# Side-chain swaps in a minibinder against a Pedobacter DUF3347 protein

## The covered surface

The binder covers two neighboring regions of its target, a DUF3347 domain-containing protein from Pedobacter. One is a helical face bearing tyrosines and polar side chains, and the other is a patch of loops with two methionines.

Target sequence, possibly a single domain: MKKILFVAFLFATQMVSAQDKSVKSGALNAYLQLKDQLVVSDSLAAKVSSAQLSKLLKDMPVKANHPDTLAKLNSAKAKIVKYAASLSKTGNINLQRQYFEGISAEIWPLVNKTKGSTLYLQRCPMTGVKWLSLSKEIKNPYYPKNMLGCGTVIATSN

Starting binder, 66 residues: SLNDMTPEEEQRRIEKMAAEWYAIAAHALPPSMSDEEKAEVFRKLAADHFAQMKKQELIRAEIDGN

Co-folded model of the target and the binder:
Amino acid sequence: MKKILFVAFLFATQMVSAQDKSVKSGALNAYLQLKDQLVVSDSLAAKVSSAQLSKLLKDMPVKANHPDTLAKLNSAKAKIVKYAASLSKTGNINLQRQYFEGISAEIWPLVNKTKGSTLYLQRCPMTGVKWLSLSKEIKNPYYPKNMLGCGTVIATSN
Amino acid sequence: SLNDMTPEEEQRRIEKMAAEWYAIAAHALPPSMSDEEKAEVFRKLAADHFAQMKKQELIRAEIDGN
């Protein structure tokens, strides 16, 4: 009885921790899919990926040692959820890119300390708009038709 | 407000933005493209972006409750 309850408690705490990592990893993956879909102008896939991003971010816990930092991260998360929900409701690629600008403006502090693959924060020097990538290669999701290569890496995770 | 601007002032702003963008990013266009062709790319991009900024002004008002 006591050993079964102790094992069940340890299992429950491990499951909660694994679910938190899965939600964060899933949210980042949905963002990266959305970015890549905007690079190829796939507005239908972008709707789906953005809906998933919004859903996963609502459930993503935010942790920080300082109350001011926690407040900033929660504010950033709330803005992304709102922009991603709006993106998921339109098939207009130009509106999707405008909402994606809002998402990308807020996401870096939420993911830049995630262990694993290096993330690259990239920026278009024309408009100052940003995005994340797993690759140093520049594929601009805002101007892919005319200015696919317009961007620079401005930061790395860690 | 961007939506209260005269067409003439709007066009002046578009041309200024296109010139600024050319200076920043013309090197990213193919070297085989003439300077005049490159300038036209940035004029079109700037005009499209200005139209999007006017729309963004309305979207922000709706989202922020302004």

The target's helical face includes K79, K82, Y83, Q98, Y99 and E101, and its loop patch includes P125, M126, T127, Y143, N146 and M147. The binder's first helix lies against the loops, while its second spans both regions. Every structure, gain and loss described here is a computational estimate, not a measurement.

Each mutant is built from and compared with the working design, the best so far. Swaps always refer to binder residues.

## The loop patch and the helical face

The first mutant combines W21->L in the first helix with L45->A in the second, and is predicted to bind worse. In the starting design, W21 rests against target M126 and T127 and hydrogen-bonds to the M126 backbone, while L45 touches N146. Both replacements are smaller, which may leave the loops poorly covered, but the mutant cannot be placed reliably.

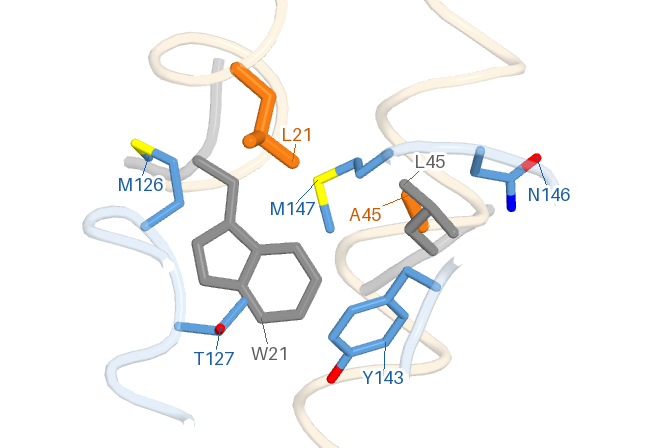
W21->L and L45->A near target M126, T127 and N146, with old side chains in gray, new ones in orange and target residues in blue. The close-ups each come from a single predicted structure, whose polar contacts are dashed; only those that persist from model to model count as bonds in the text.

Toward the end of the second helix, I59->W with I63->Q is predicted to be deleterious. I59 ordinarily meets target Y99, and I63 lies against K82 and Y83. The mutant's placement is uncertain, and either the bulk of tryptophan or the polarity of glutamine could be responsible.

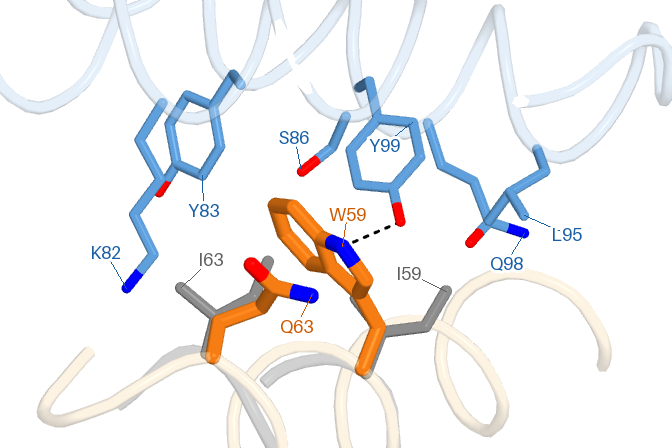
I59->W and I63->Q beside target K82, Y83 and Y99.

Pairing F42->I with I63->Y also gives a poorer predicted binder. F42, in the second helix, normally touches both target methionines, M126 and M147. This mutant removes that ring and adds one opposite K82 and Y83, and no dependable complex emerges to separate the effects.

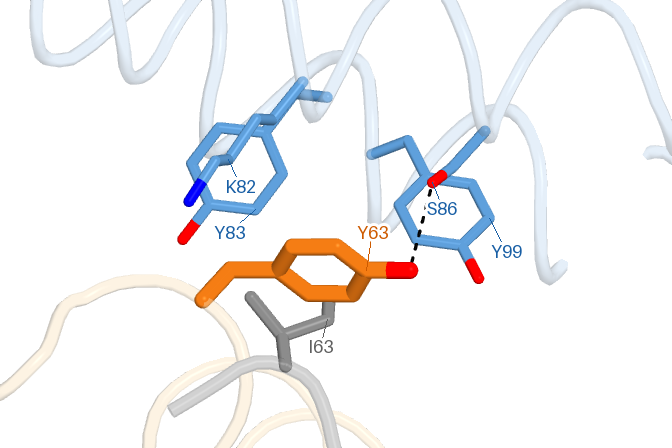
I63->Y with target K82, Y83, S86 and Y99.

On its own, F42->L is disfavored by the calculation, again without a trustworthy binding geometry. Leucine keeps the site hydrophobic, so the loss suggests that target M126 and M147 prefer the broad face of phenylalanine. Methionine side chains commonly settle against aromatic rings.

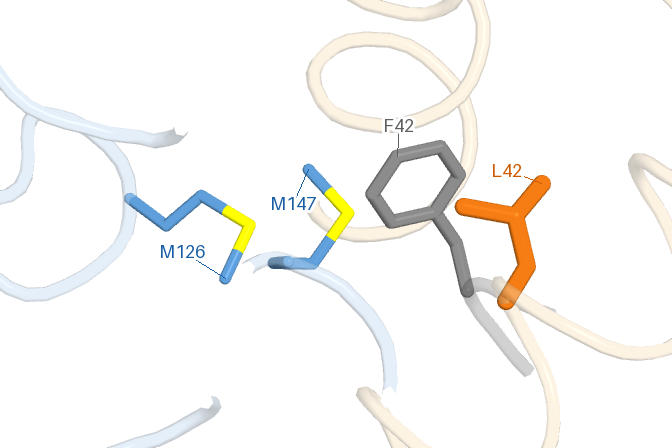
F42->L, laid onto the earlier design's pose, with target M126 and M147.

## The middle of the second helix

H49->M together with K55->V comes out behind in the prediction. H49 contacts target T127 in the working design, whereas K55 only grazes L95 and Q98. Both swaps make polar positions nonpolar, and valine is also a weak helix former, but the uncertain model cannot assign blame.

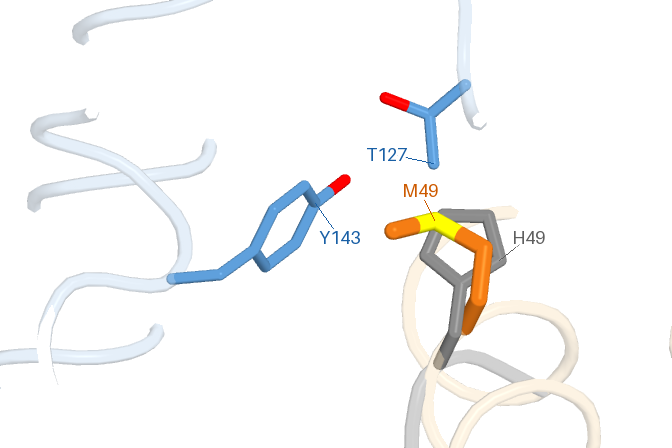
H49->M beside target T127 and Y143.

The single swap K55->Q is predicted to bind far better. Glutamine settles against target Q98, which lysine only brushed, although binder Q52 loses its backbone hydrogen bond with that residue. A neutral amide plausibly fits here better than a long, charged side chain, though these modest changes do not fully explain so large a gain. Q55 enters the working design.

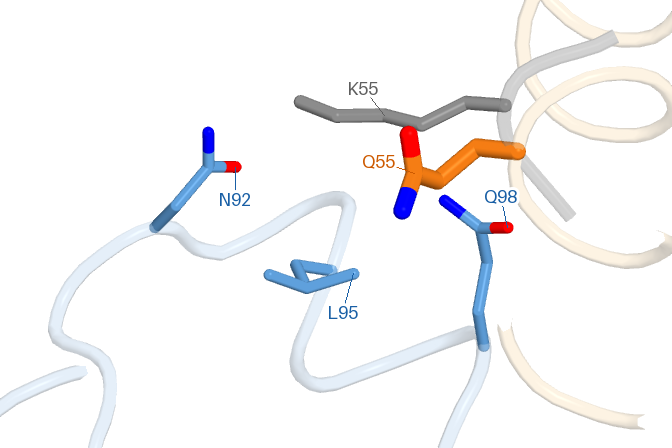
K55->Q with target N92, L95 and Q98.

## Rings facing the loops and the helical face

F42->H combined with I63->Y is strongly disfavored by the calculation, and its position on the target is unresolved. Histidine offers target M126 and M147 a smaller, more polar ring, consistent with a preference for phenylalanine. However, the tyrosine opposite K82 and Y83 could equally contribute.

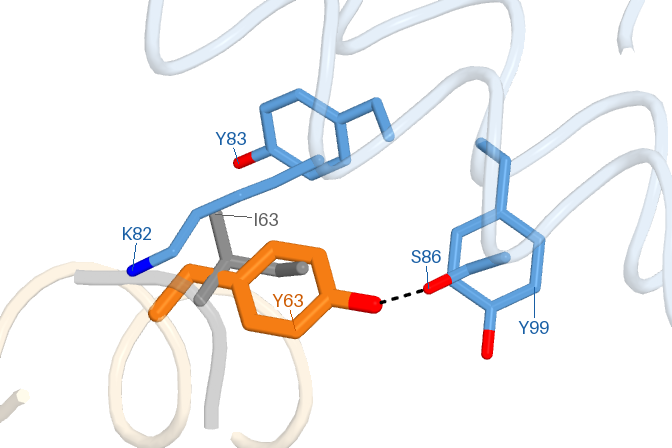
I63->Y opposite target K82, Y83 and Y99.

The mutant carrying W21->F and H49->F is a much poorer predicted binder. F21 keeps target M126 but loses T127 and the backbone hydrogen bond. F49 still touches T127 but cannot make the hydrogen bond to Y143 that H49 forms in the working design. Binder L45 also loses Y143, while I24 gains M126. The missing polar contacts may matter, but neither swap is tested alone.

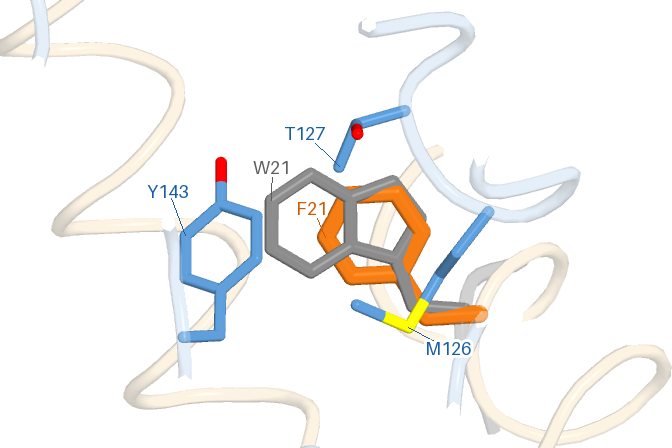
W21->F near target M126, T127 and Y143.

## The second helix opposite Q98 and E101

Q52->R with Q56->M, by comparison, is predicted to be beneficial. Where Q52 simply touched target Q98, R52 makes a backbone hydrogen bond with it and reaches Y143. M56 trades a hydrogen bond to E101 for close contact with Q98 and E101, and several loop contacts rearrange. The longer side chains may cover this surface more fully, and both join the working design.

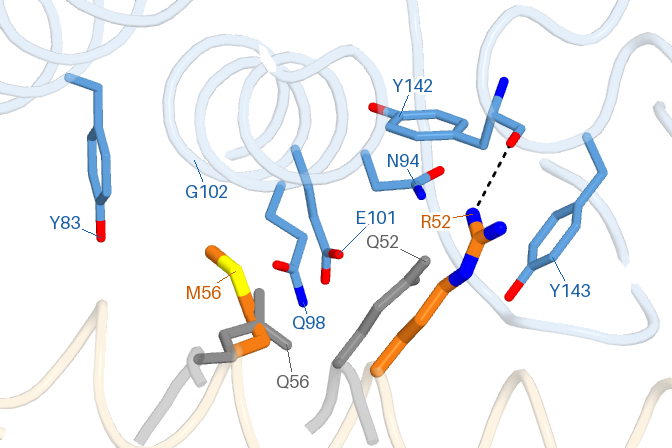
Q52->R and Q56->M with target Q98, E101 and Y143.

Introducing M56->H and I59->G leaves the mutant far behind in the prediction, with no credible docked arrangement. M56 lies along target Q98 and E101 in the working design, and I59 sits among Y83, Q98 and Y99. Glycine removes the latter side chain and tends to destabilize helices, while histidine is stiffer and more polar than methionine.

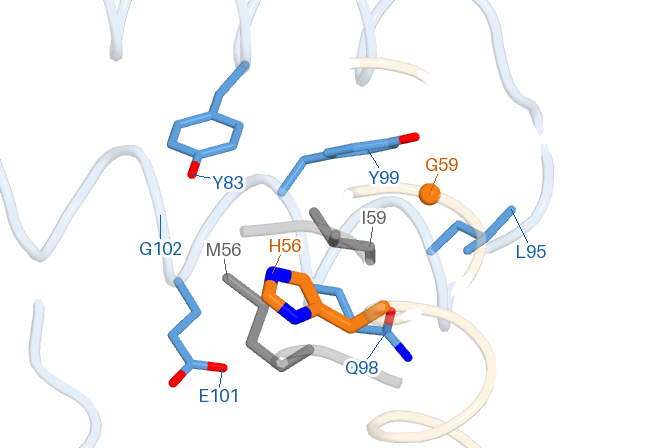
M56->H and I59->G facing target Y83, Q98, Y99 and E101.

M56->L plus D64->N is predicted to be strongly deleterious. D64, near the binder's C terminus, touches target K79 and hydrogen-bonds to Y83, but also lies near the like-charged E106. Asparagine would relieve that repulsion while giving up any attraction to K79, and branched leucine may follow Q98 and E101 less well than methionine. The modelled complex is too uncertain to test either idea.

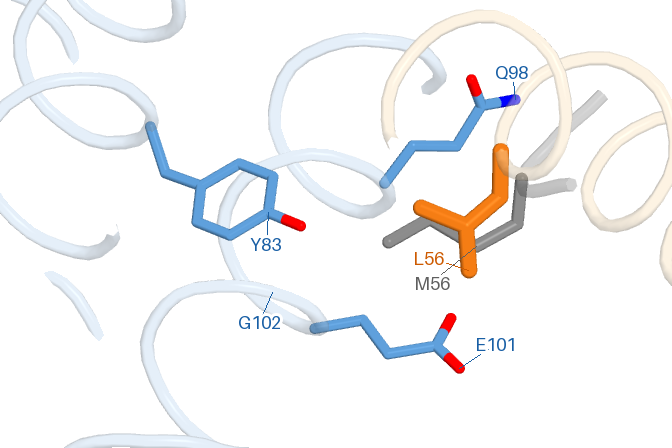
M56->L beside target Q98, E101 and G102.

## The methionine loops and the end of the second helix

In the first helix, W21->F with A28->L comes out ahead in the prediction. F21 retains target M126 and T127 but gives up M147 and the backbone hydrogen bond. L28 reaches M147, G149 and C150, where alanine had no lasting contact, and binder L29 and F42 regain M147. The added hydrophobic coverage probably helps, although the swaps are not separated. Both are kept, so tryptophan's hydrogen bond appears dispensable in this setting.

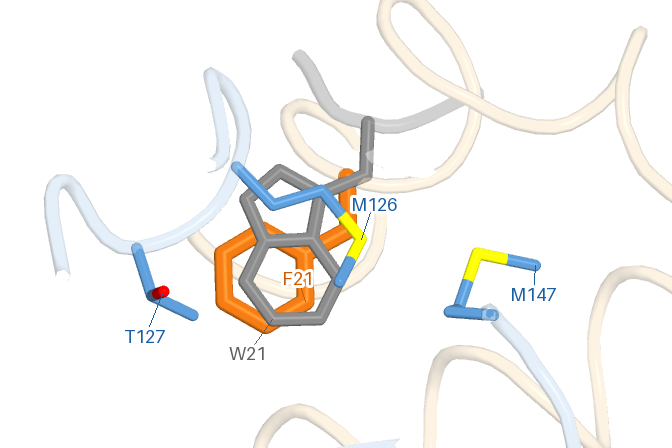
W21->F with target M126, T127 and M147.

The combination of F21->T and I63->F is predicted to bind much worse. T21 touches target M126 but not T127, and binder I24, A25 and F42 all lose M126. At the other end, F63 keeps K82 and Y83 while exchanging K79 for Y99. The thinner coverage of M126 suggests that a small residue at position 21 is costly, though F63 may share responsibility.

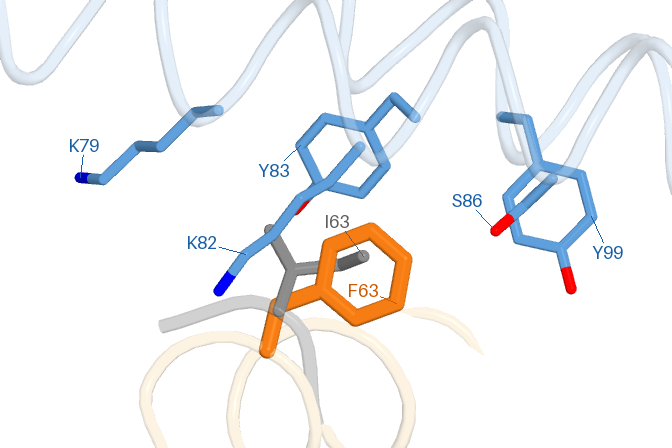
I63->F among target K79, K82, Y83 and Y99.

V41->F and L45->F, both in the second helix, together yield a better predicted binder. V41 scarcely reached target N146, whereas F41 lies against N146 and M147. F45 keeps leucine's contact with Y143 and adds M126. Placing more rings against the methionines apparently outweighs the loss of the hydrogen bond from binder H49 to Y143. The working design takes both swaps.

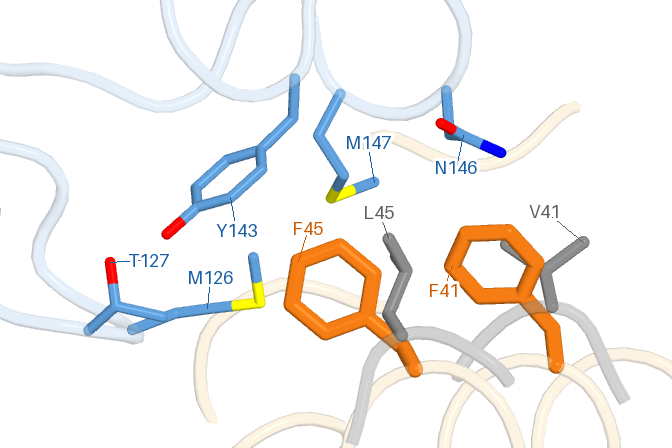
V41->F and L45->F with target M126, Y143, N146 and M147.

Alone, I59->Y is disfavored by the calculation. Tyrosine retains target Q98 and Y99 but loses Y83. Binder I63 also loses its backbone hydrogen bond to K82, and A25 separates from M126. The site seems to fit a compact, branched side chain better than a ring, in keeping with the earlier tryptophan mutant.

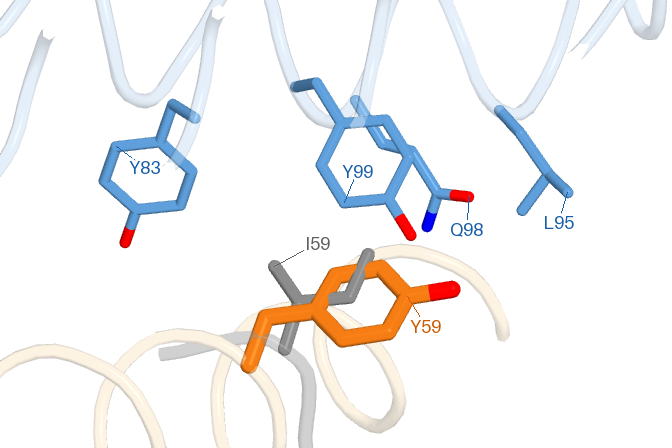
I59->Y among target Y83, L95, Q98 and Y99.

F21->V paired with F41->R falls far behind in the prediction. V21 keeps target M126 but not T127, and R41 makes no persistent contact where phenylalanine met N146 and M147. Binder I24 loses M126, and L28 loses M147 and G149. Removing both rings appears to loosen the hydrophobic cluster, despite a restored hydrogen bond between binder H49 and target Y143.

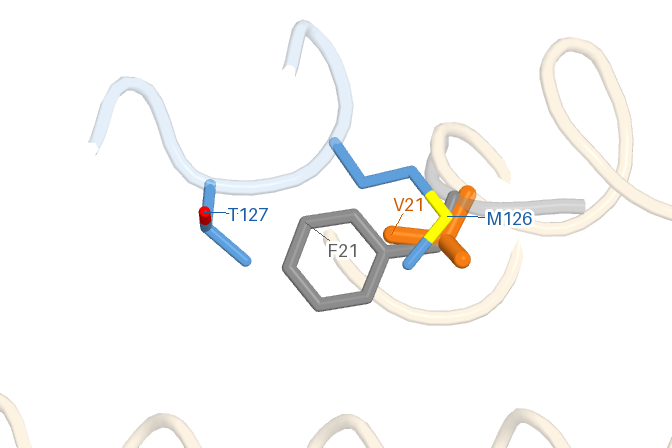
F21->V beside target M126 and T127.

## The complete interface

The best design overall is the mutant that introduced V41->F and L45->F. It also carries W21->F, A28->L, Q52->R, K55->Q and Q56->M. It is predicted to bind far better than the starting design, and its interface is modelled with confidence.

Final sequence: SLNDMTPEEEQRRIEKMAAEFYAIAAHLLPPSMSDEEKAEFFRKFAADHFARMKQMELIRAEIDGN

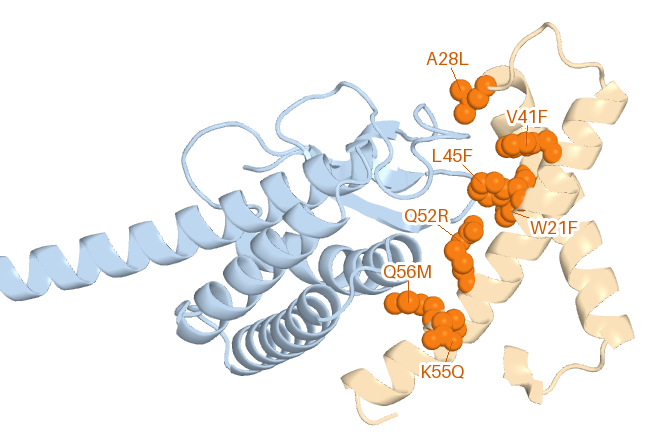
The final complex, with the target in pale blue, the binder in pale orange and side chains that differ from the start as orange spheres.

## What the target asks of a binder

At the loop patch, the predictions favor a hydrophobic, aromatic cover over target M126 and M147. Binder F21, F41, F42 and F45 supply the rings, with I24, A25, L28 and L29 around them and H49 beside target T127. The case for phenylalanine is most direct at position 42, where leucine alone is disfavored.

Along the helical face, the predictions favor neutral glutamine over lysine at binder position 55, and the long R52 and M56 as a pair against target Q98. Compact, branched I59 and I63 meet the target's tyrosines. Binder R60 forms a salt bridge with target E101, and D64 touches K79.

The calculations argue against tyrosine at position 59. They also disfavor mutants with smaller, nonaromatic residues at 21, arginine at 41, nonpolar residues at 49, histidine or leucine at 56, glycine or tryptophan at 59, or rings or glutamine at 63. Those swaps appear only in pairs, so their individual costs remain uncertain.